# Substitutions in a nanobody against YbeY

The site on endoribonuclease YbeY from Spirochaetota posed a mixed chemical problem. Its strands and helices offered greasy side chains interspersed with acidic and basic ones, so a nanobody had to cover nonpolar surface without stranding charges or hydrogen-bonding groups. All structures and binding effects described here were predicted, and none was measured.

Target sequence: MCNVEIMNQTSYQIRNIEKLIENVLNLLKYEEETEVSIVFSDNKMIQELNLKYRNKDYPTDVLSFPAEMDHFLGDIVISLEKAKEQGEDFKKEVEMLLVHGLLHLLGYDHETNEEDYEKMMSLQNELLEKKSEDITIQ

Starting nanobody: QVQLVESGGGLVQPGGSLRLSCVASGFTLRGKNMNWFRQAPGKEREFVAGVIANIGFTYYADSVKGRFTVSRDDAKNTVYLQMNSLKPEDTGVYYCKRNSRRSGDGLWGQGTQVTVSS

A model of the two together, with the target as the first chain:
């Protein structure tokens, strides 16, 4: 069971996020009750975050901020503006960014080395192929 | 019982200051995205400021940036809105809101009236 706290600072309406997150956690065999914060932003907001927390002054597509407390995974911040610019399929791009951010919060890339990164990306692709829940964006 | 209760509103002269409080009951504020909204008479509610759940990053509407500050005290389960250099256009009912899942409006407080008038 995952409680999803959504903050949407965009004009897009996104549905079914909680079911997608729970479906992915089930595929990962994650059994703990937990909570995750998801923020949908524009490029301006994520650029401010990227500058403050990563010292990079440009809009990125996703940022993940793991929490240091039990039963709360942390924040995933996604620029829907960036996702629409870079993705061939807006919906699928947002789904990919959600899964990517979730894997980071779960610690699947604790150290930056090529082998661990490739394992994370392979797992990400597997989850996207096996998931049975889709979001909708309007 | 899950609820948000705002307080601290009142009548203040232009250039004055007020500090609003939003006390949460029935749930823990830590881990929740929290916003402040306001509504002037005859107008729709508008976003004022917010704080991101985990990292505590604060963000503001352009009309209040530099004058208002959001803060969160997890030990008191309270979100604050410090309002400085108040202007007549800041007049309205101020609401604190916990954002929710994709459906529904989320959880709103009852509101607290702020009136900026000479």
């Amino acid at each position: 069971m995952c409680n999803v706290e959504i903050m949407n600072q965009t004009s897009y309406q996104i549905r079914n996020i909680e079911k997608l997150i729970e479906n992915v956690l089930n595929l990962l065999k994650y059994e703990e009750e937990t909570e995750v914060s998801i923020v949908f932003s524009d490029n301006k907001m994520i650029q401010e975050l990227n500058l403050k927390y990563r010292n990079k002054d440009y809009p990125t597509d996703v940022l993940s901020f793991p929490a240091e407390m039990d039963h709360f995974l942390g924040d995933i911040v996604i620029s829907l503006e960036k996702a629409k610019e870079q993705g061939e399929d807006f919906k699928k791009e947002v789904e990919m960014l959600l899964v990517h951010g979730l894997l980071h919060l779960l610690g699947y890339d604790h150290e930056t080395n090529e082998e661990d990164y490739e394992k994370m990306m392979s797992l990400q692709n597997e989850l996207l192929e096996k998931k049975s829940e889709d979001i909708t964006i309007q | 019982q899950v609820q948000l209760v705002e307080s601290g509103g009142g009548l203040v002269q232009p250039g004055g200051s007020l500090r609003l409080s939003c006390v949460a009951s029935g749930f823990t504020l830590r881990g929740k995205n929290m916003n402040w909204f306001r509504q002037a008479p005859g107008k729709e509610r508008e976003f004022v400021a917010g704080v991101i759940a985990n990292i505590g990053f604060t963000y503001y509407a352009d009309s209040v940036k530099g004058r208002f500050t959001v803060s969160r005290d997890d030990a008191k389960n309270t979100v604050y809105l410090q309002m400085n250099s108040l202007k007549p256009e800041d007049t309205g009912v101020y609401y604190c809101k916990r954002n929710s899942r994709r459906s529904g409006d989320g959880l709103w407080g009852q509101g607290t009236q702020v009136t900026v008038s000479s």

Numbering ran sequentially along each chain, without an antibody scheme. Each trial modified, and was compared with, the template: the best design up to that point.

## 1. Positions 100 and 101

With S to K at position 100 and R to K at position 101, both in CDR3, the design ranked lower. R101 had hydrogen-bonded to target N3 and formed a salt bridge with target E18, whereas K101 held no lasting contact. Position 100 only grazed the target either way. Keeping the positive charge did not preserve arginine's interactions, though either substitution could have been responsible.

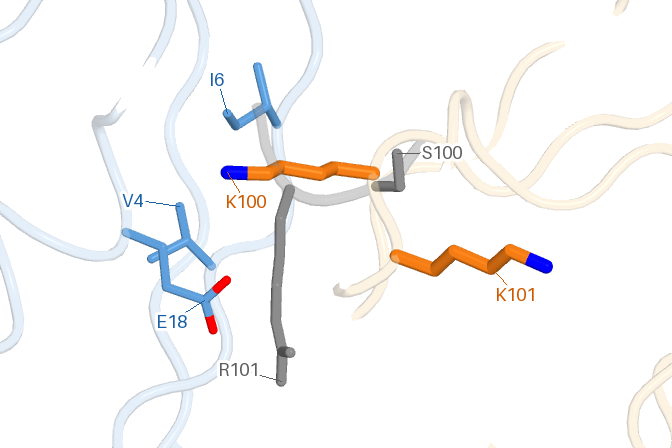
R to K at position 101 and S to K at position 100 near target V4, I6 and E18, with the old binder overlaid on the new pose (old side chains gray, new orange, target blue). The close-ups each come from a single predicted structure, whose polar contacts are dashed; the discussion ignores those that don't recur across predictions.

## 2. Positions 55 and 98

Combining I to Y at position 55 (CDR2) with R to H at position 98 (CDR3) gave a far poorer predicted binder. I55 had rested against target Y53 and F65, and R98 had paired with target E5. The variant could not be placed reliably. A bulky, hydroxyl-bearing ring may have fitted poorly at 55, but this pair could not establish that.

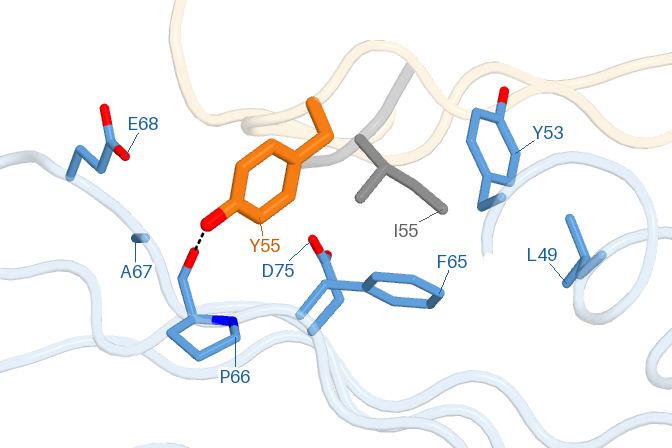
I to Y at position 55 beside target Y53, F65 and D75.

## 3. Position 31

G to N at position 31, in CDR1, left the ranking essentially unchanged, and the template stayed. Glycine had only brushed the target, while asparagine hydrogen-bonded to target E35 and lay against F72. Binder F57 meanwhile lost contact with target Y53, possibly offsetting the gain.

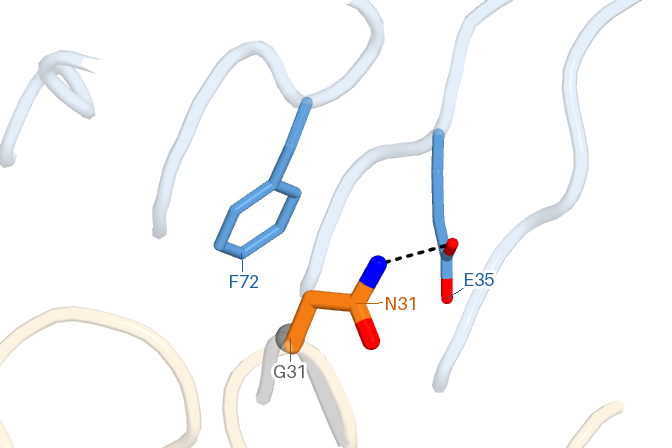
G to N at position 31 beside target E35 and F72.

## 4. Position 59

The predicted effect of Y to R at position 59, in CDR2, was strongly negative. Tyrosine had covered target M7, Q9 and M45 and hydrogen-bonded to Q9. Arginine yielded no dependable pose, suggesting that a flexible, charged chain was a poor replacement for the ring.

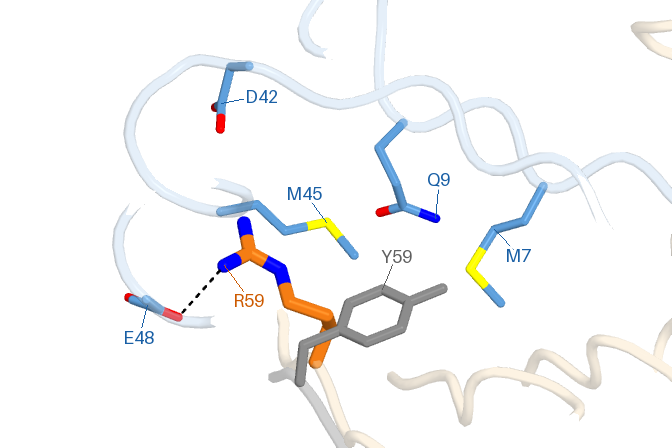
Y to R at position 59 near target M7, Q9 and M45.

## 5. Positions 57 and 101

After F to L at position 57 (CDR2) and R to G at position 101, the design came out behind in the prediction. F57 had lain against L49, K52 and Y53 on a target helix, and glycine had no side chain to replace R101's bonds to target N3 and E18. With the new pose uncertain, neither loss could be singled out.

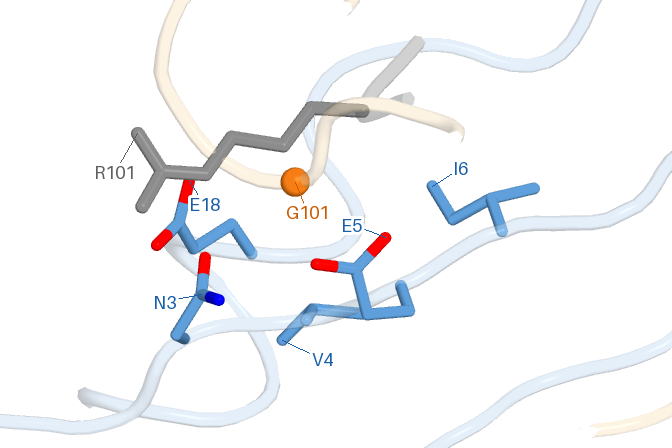
R to G at position 101 near target N3 and E18.

## 6. Position 52

I to T at position 52, in CDR2, ranked much lower. Isoleucine had nestled among target V39, M45, L49 and D75. No convincing pose emerged with threonine, which is also branched but is smaller and polar, and probably suited this largely greasy pocket poorly.

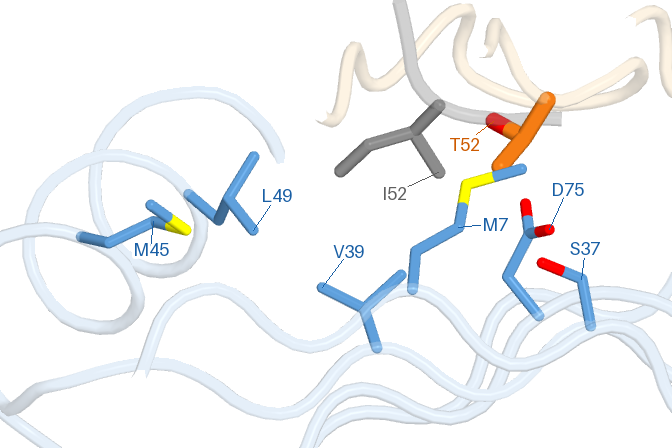
I to T at position 52 among target V39, M45, L49 and D75.

## 7. Positions 35 and 98

With N to S at position 35 (CDR1) and R to H at position 98, the modelled interface improved, and this became the template. Position 35 skimmed target M7 before and after, while H98 replaced the salt bridge to target E5 with a hydrogen bond. These contacts did not explain the gain. Histidine was evidently tolerable here, however, which cast suspicion on Y55 in trial 2.

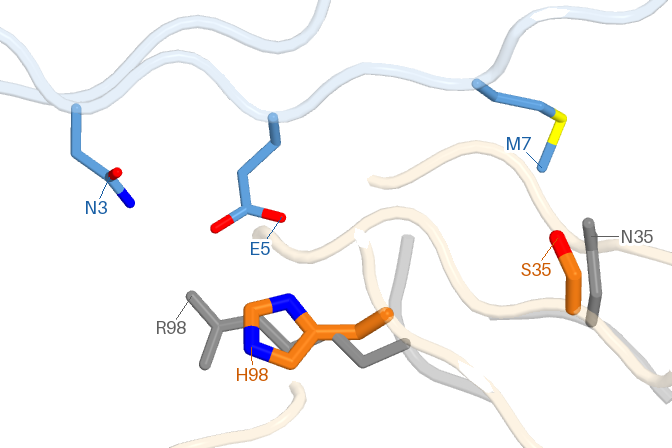
R to H at position 98 and N to S at position 35 near target N3, E5 and M7.

## 8. Positions 57 and 100

F to P at position 57 with S to T at position 100 came out far behind in the prediction. F57 had leaned on target L49 and K52, whereas S100 was peripheral. No pose was trustworthy, but proline seemed the likelier cause, since it removes the aromatic surface and constrains the backbone.

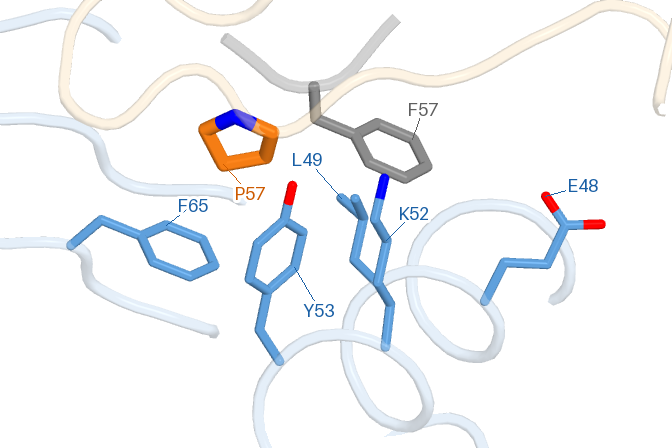
F to P at position 57 near target L49, K52 and Y53.

## 9. Positions 54 and 55

On substituting N to S at position 54 and I to F at position 55, both in CDR2, the modelled interface deteriorated sharply. N54 had hydrogen-bonded to the backbone of target F65 and P66, and both binder residues had bonded to target D75 through their own backbones. The pose became uncertain. Serine may have been too short or phenylalanine too bulky, the latter echoing trial 2.

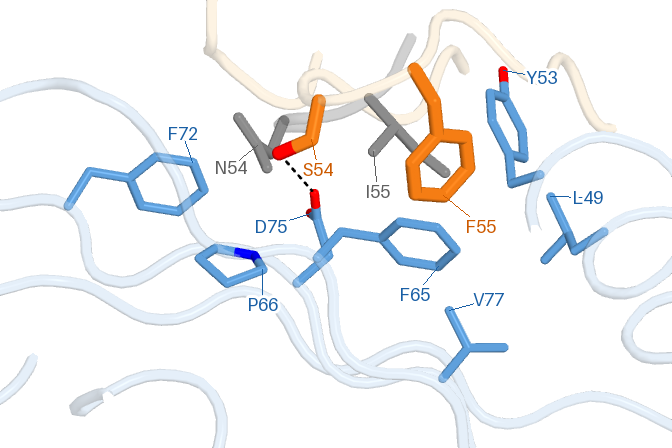
N to S at position 54 and I to F at position 55 near target Y53, F65, P66 and D75.

## 10. Positions 33 and 54

N to D at position 33 (CDR1) plus N to S at position 54 produced a much poorer predicted binder. N33 had touched target M7 and hydrogen-bonded to target S37 and the backbone of E5. Aspartate lacks the amide's hydrogen-bond donor and adds negative charge to an acidic neighborhood. That was a plausible cost, but the pose was unreliable and serine had also featured in trial 9.

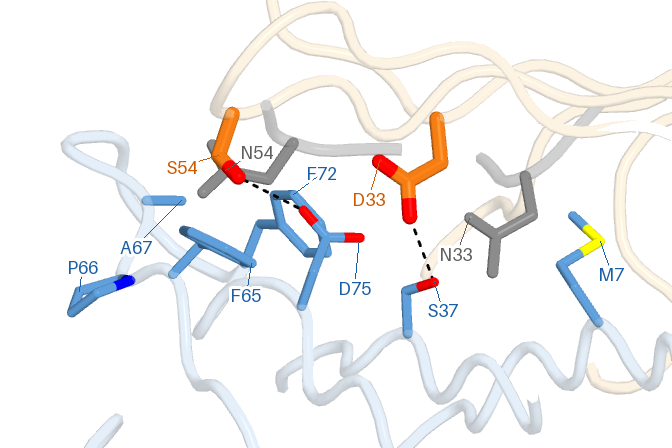
N to D at position 33 and N to S at position 54 near target M7, S37, F65 and D75.

## 11. Positions 100 and 101

The predicted effect of S to A at position 100 with R to L at position 101 was roughly neutral, so neither was kept. A100 fell out of contact, and L101 merely grazed target N3 and V4, where arginine had rested on target I6 and E18. CDR1 lost contacts while CDR2 gained some. Arginine thus appeared dispensable in this template, where it already lacked its earlier salt bridge.

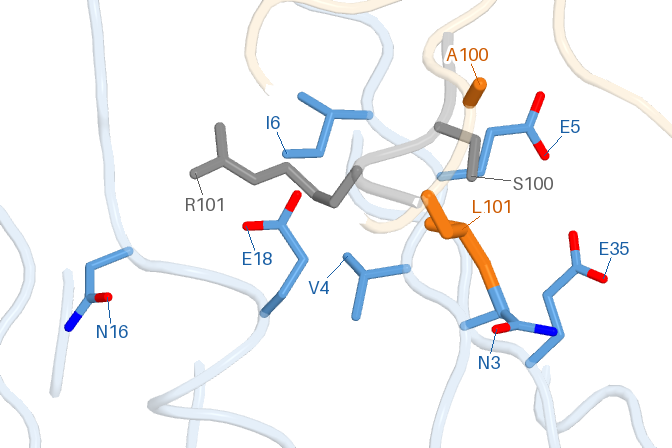
R to L at position 101 and S to A at position 100 near target N3, V4, I6 and E18.

## 12. Positions 99 and 102

N to L at position 99 and R to L at position 102, both in CDR3, together ranked lower. L99 settled against target E5, which asparagine had only brushed, but L102 lost arginine's contact with target N3. Binder N33 also gave up its bond to the target E5 backbone amid other shifts. Leucines may have suited this polar strand poorly.

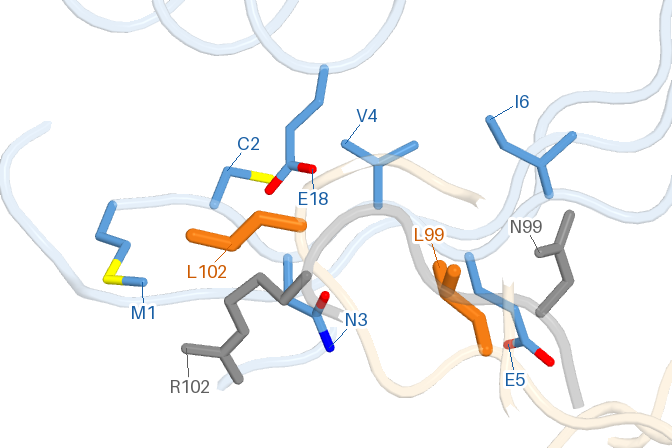
N to L at position 99 and R to L at position 102 near target N3, E5 and I6.

## 13. Positions 59 and 100

For Y to E at position 59 with S to G at position 100, the predicted effect was negative. E59 kept tyrosine's contact with target M45 but lost Q9 and sat near the like-charged target E48, while position 100 remained marginal. Repulsion probably contributed, although arginine's result in trial 4 suggested that losing the ring also mattered.

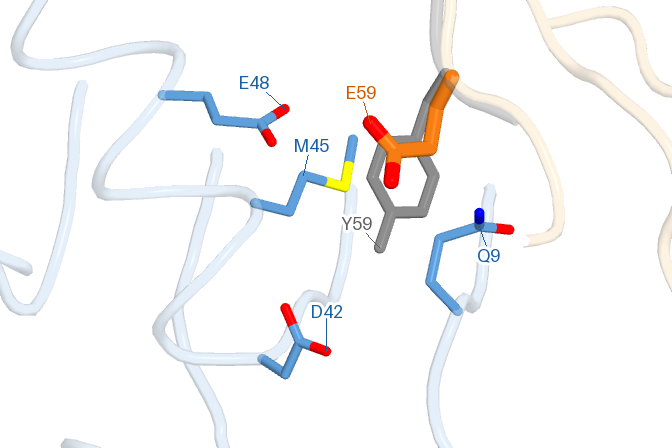
Y to E at position 59 near target Q9, M45 and E48.

## 14. Positions 57 and 100

Pairing F to L at position 57 with S to A at position 100 ranked far lower, and no reliable pose was found. Because A100 had been tolerated in trial 11, leucine was the likelier cause. Although hydrophobic, it apparently could not match the broad ring against target L49 and K52.

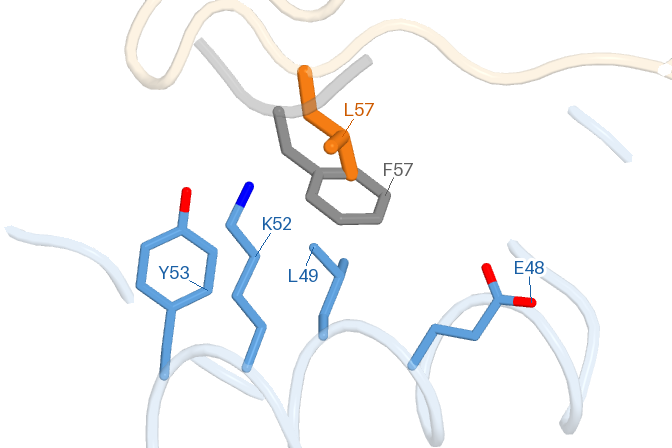
F to L at position 57 near target L49, K52 and Y53.

## 15. Position 56

G to D at position 56, in CDR2, came out ahead in the prediction and became the template. Glycine had made no persistent contact, and aspartate only lightly touched target K52 and Y53. CDR1 contacts also rearranged around target E5 and M7. Attraction to the lysine or a steadier loop might have helped, but no salt bridge appeared and the cause remained unclear.

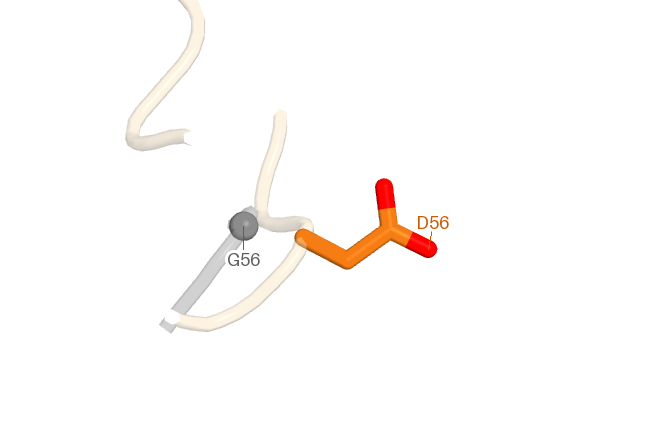
G to D at position 56, with no target residue close enough to be drawn.

## 16. Positions 31 and 50

G to H at position 31 with G to N at position 50 (CDR2) gave a better predicted binder, and both were kept. Where the glycines had offered little, H31 hydrogen-bonded to target E35 and lay against F72, while N50 met target M7 and hydrogen-bonded to Q9. Both plausibly filled vacant space. Neither could be credited alone, especially as similar contacts from N31 had brought no gain in trial 3.

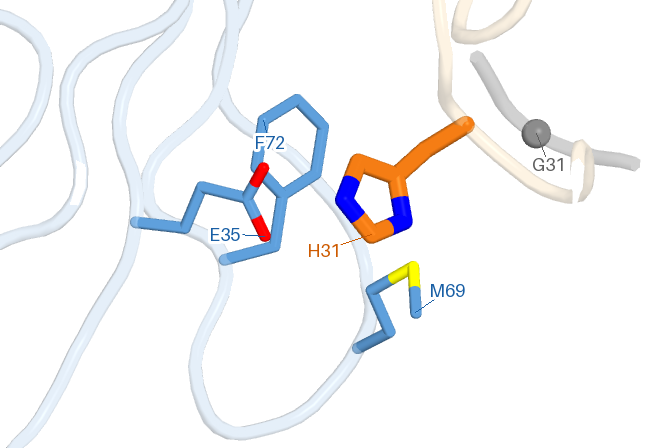
G to H at position 31 near target E35, M69 and F72.

## The resulting design

The best design carried H31, S35, N50, D56 and H98. It ranked far higher than the start, with a confidently predicted interface.

Final nanobody: QVQLVESGGGLVQPGGSLRLSCVASGFTLRHKNMSWFRQAPGKEREFVANVIANIDFTYYADSVKGRFTVSRDDAKNTVYLQMNSLKPEDTGVYYCKHNSRRSGDGLWGQGTQVTVSS

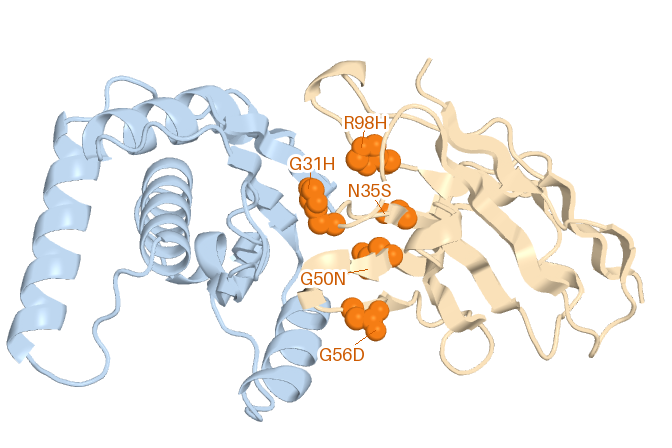
The whole final complex, with the target pale blue, the binder pale orange and side chains differing from the start as orange spheres.

## What this target wanted

The predictions favored a closely fitted CDR2: hydrophobic I52 among target V39, M45 and L49, I55 against target Y53 and F65, and aromatic F57 and Y59 along the helix. They also favored neutral hydrogen-bonding side chains, with H31, N33, N50, N54 and H98 meeting target E35, S37, Q9, D75 and E5, respectively, though none was tested alone. Aspartate was preferred to glycine at 56. Salt bridges from binder K32, D62 and K65 to target E35, K44 and E48 persisted but went untested.

The predictions argued against a small polar residue at 52, either charge at 59 and loss of the ring at 57. Evidence from paired substitutions also discouraged aromatics at 55, serine at 54, aspartate at 33 and leucines at 99 and 102.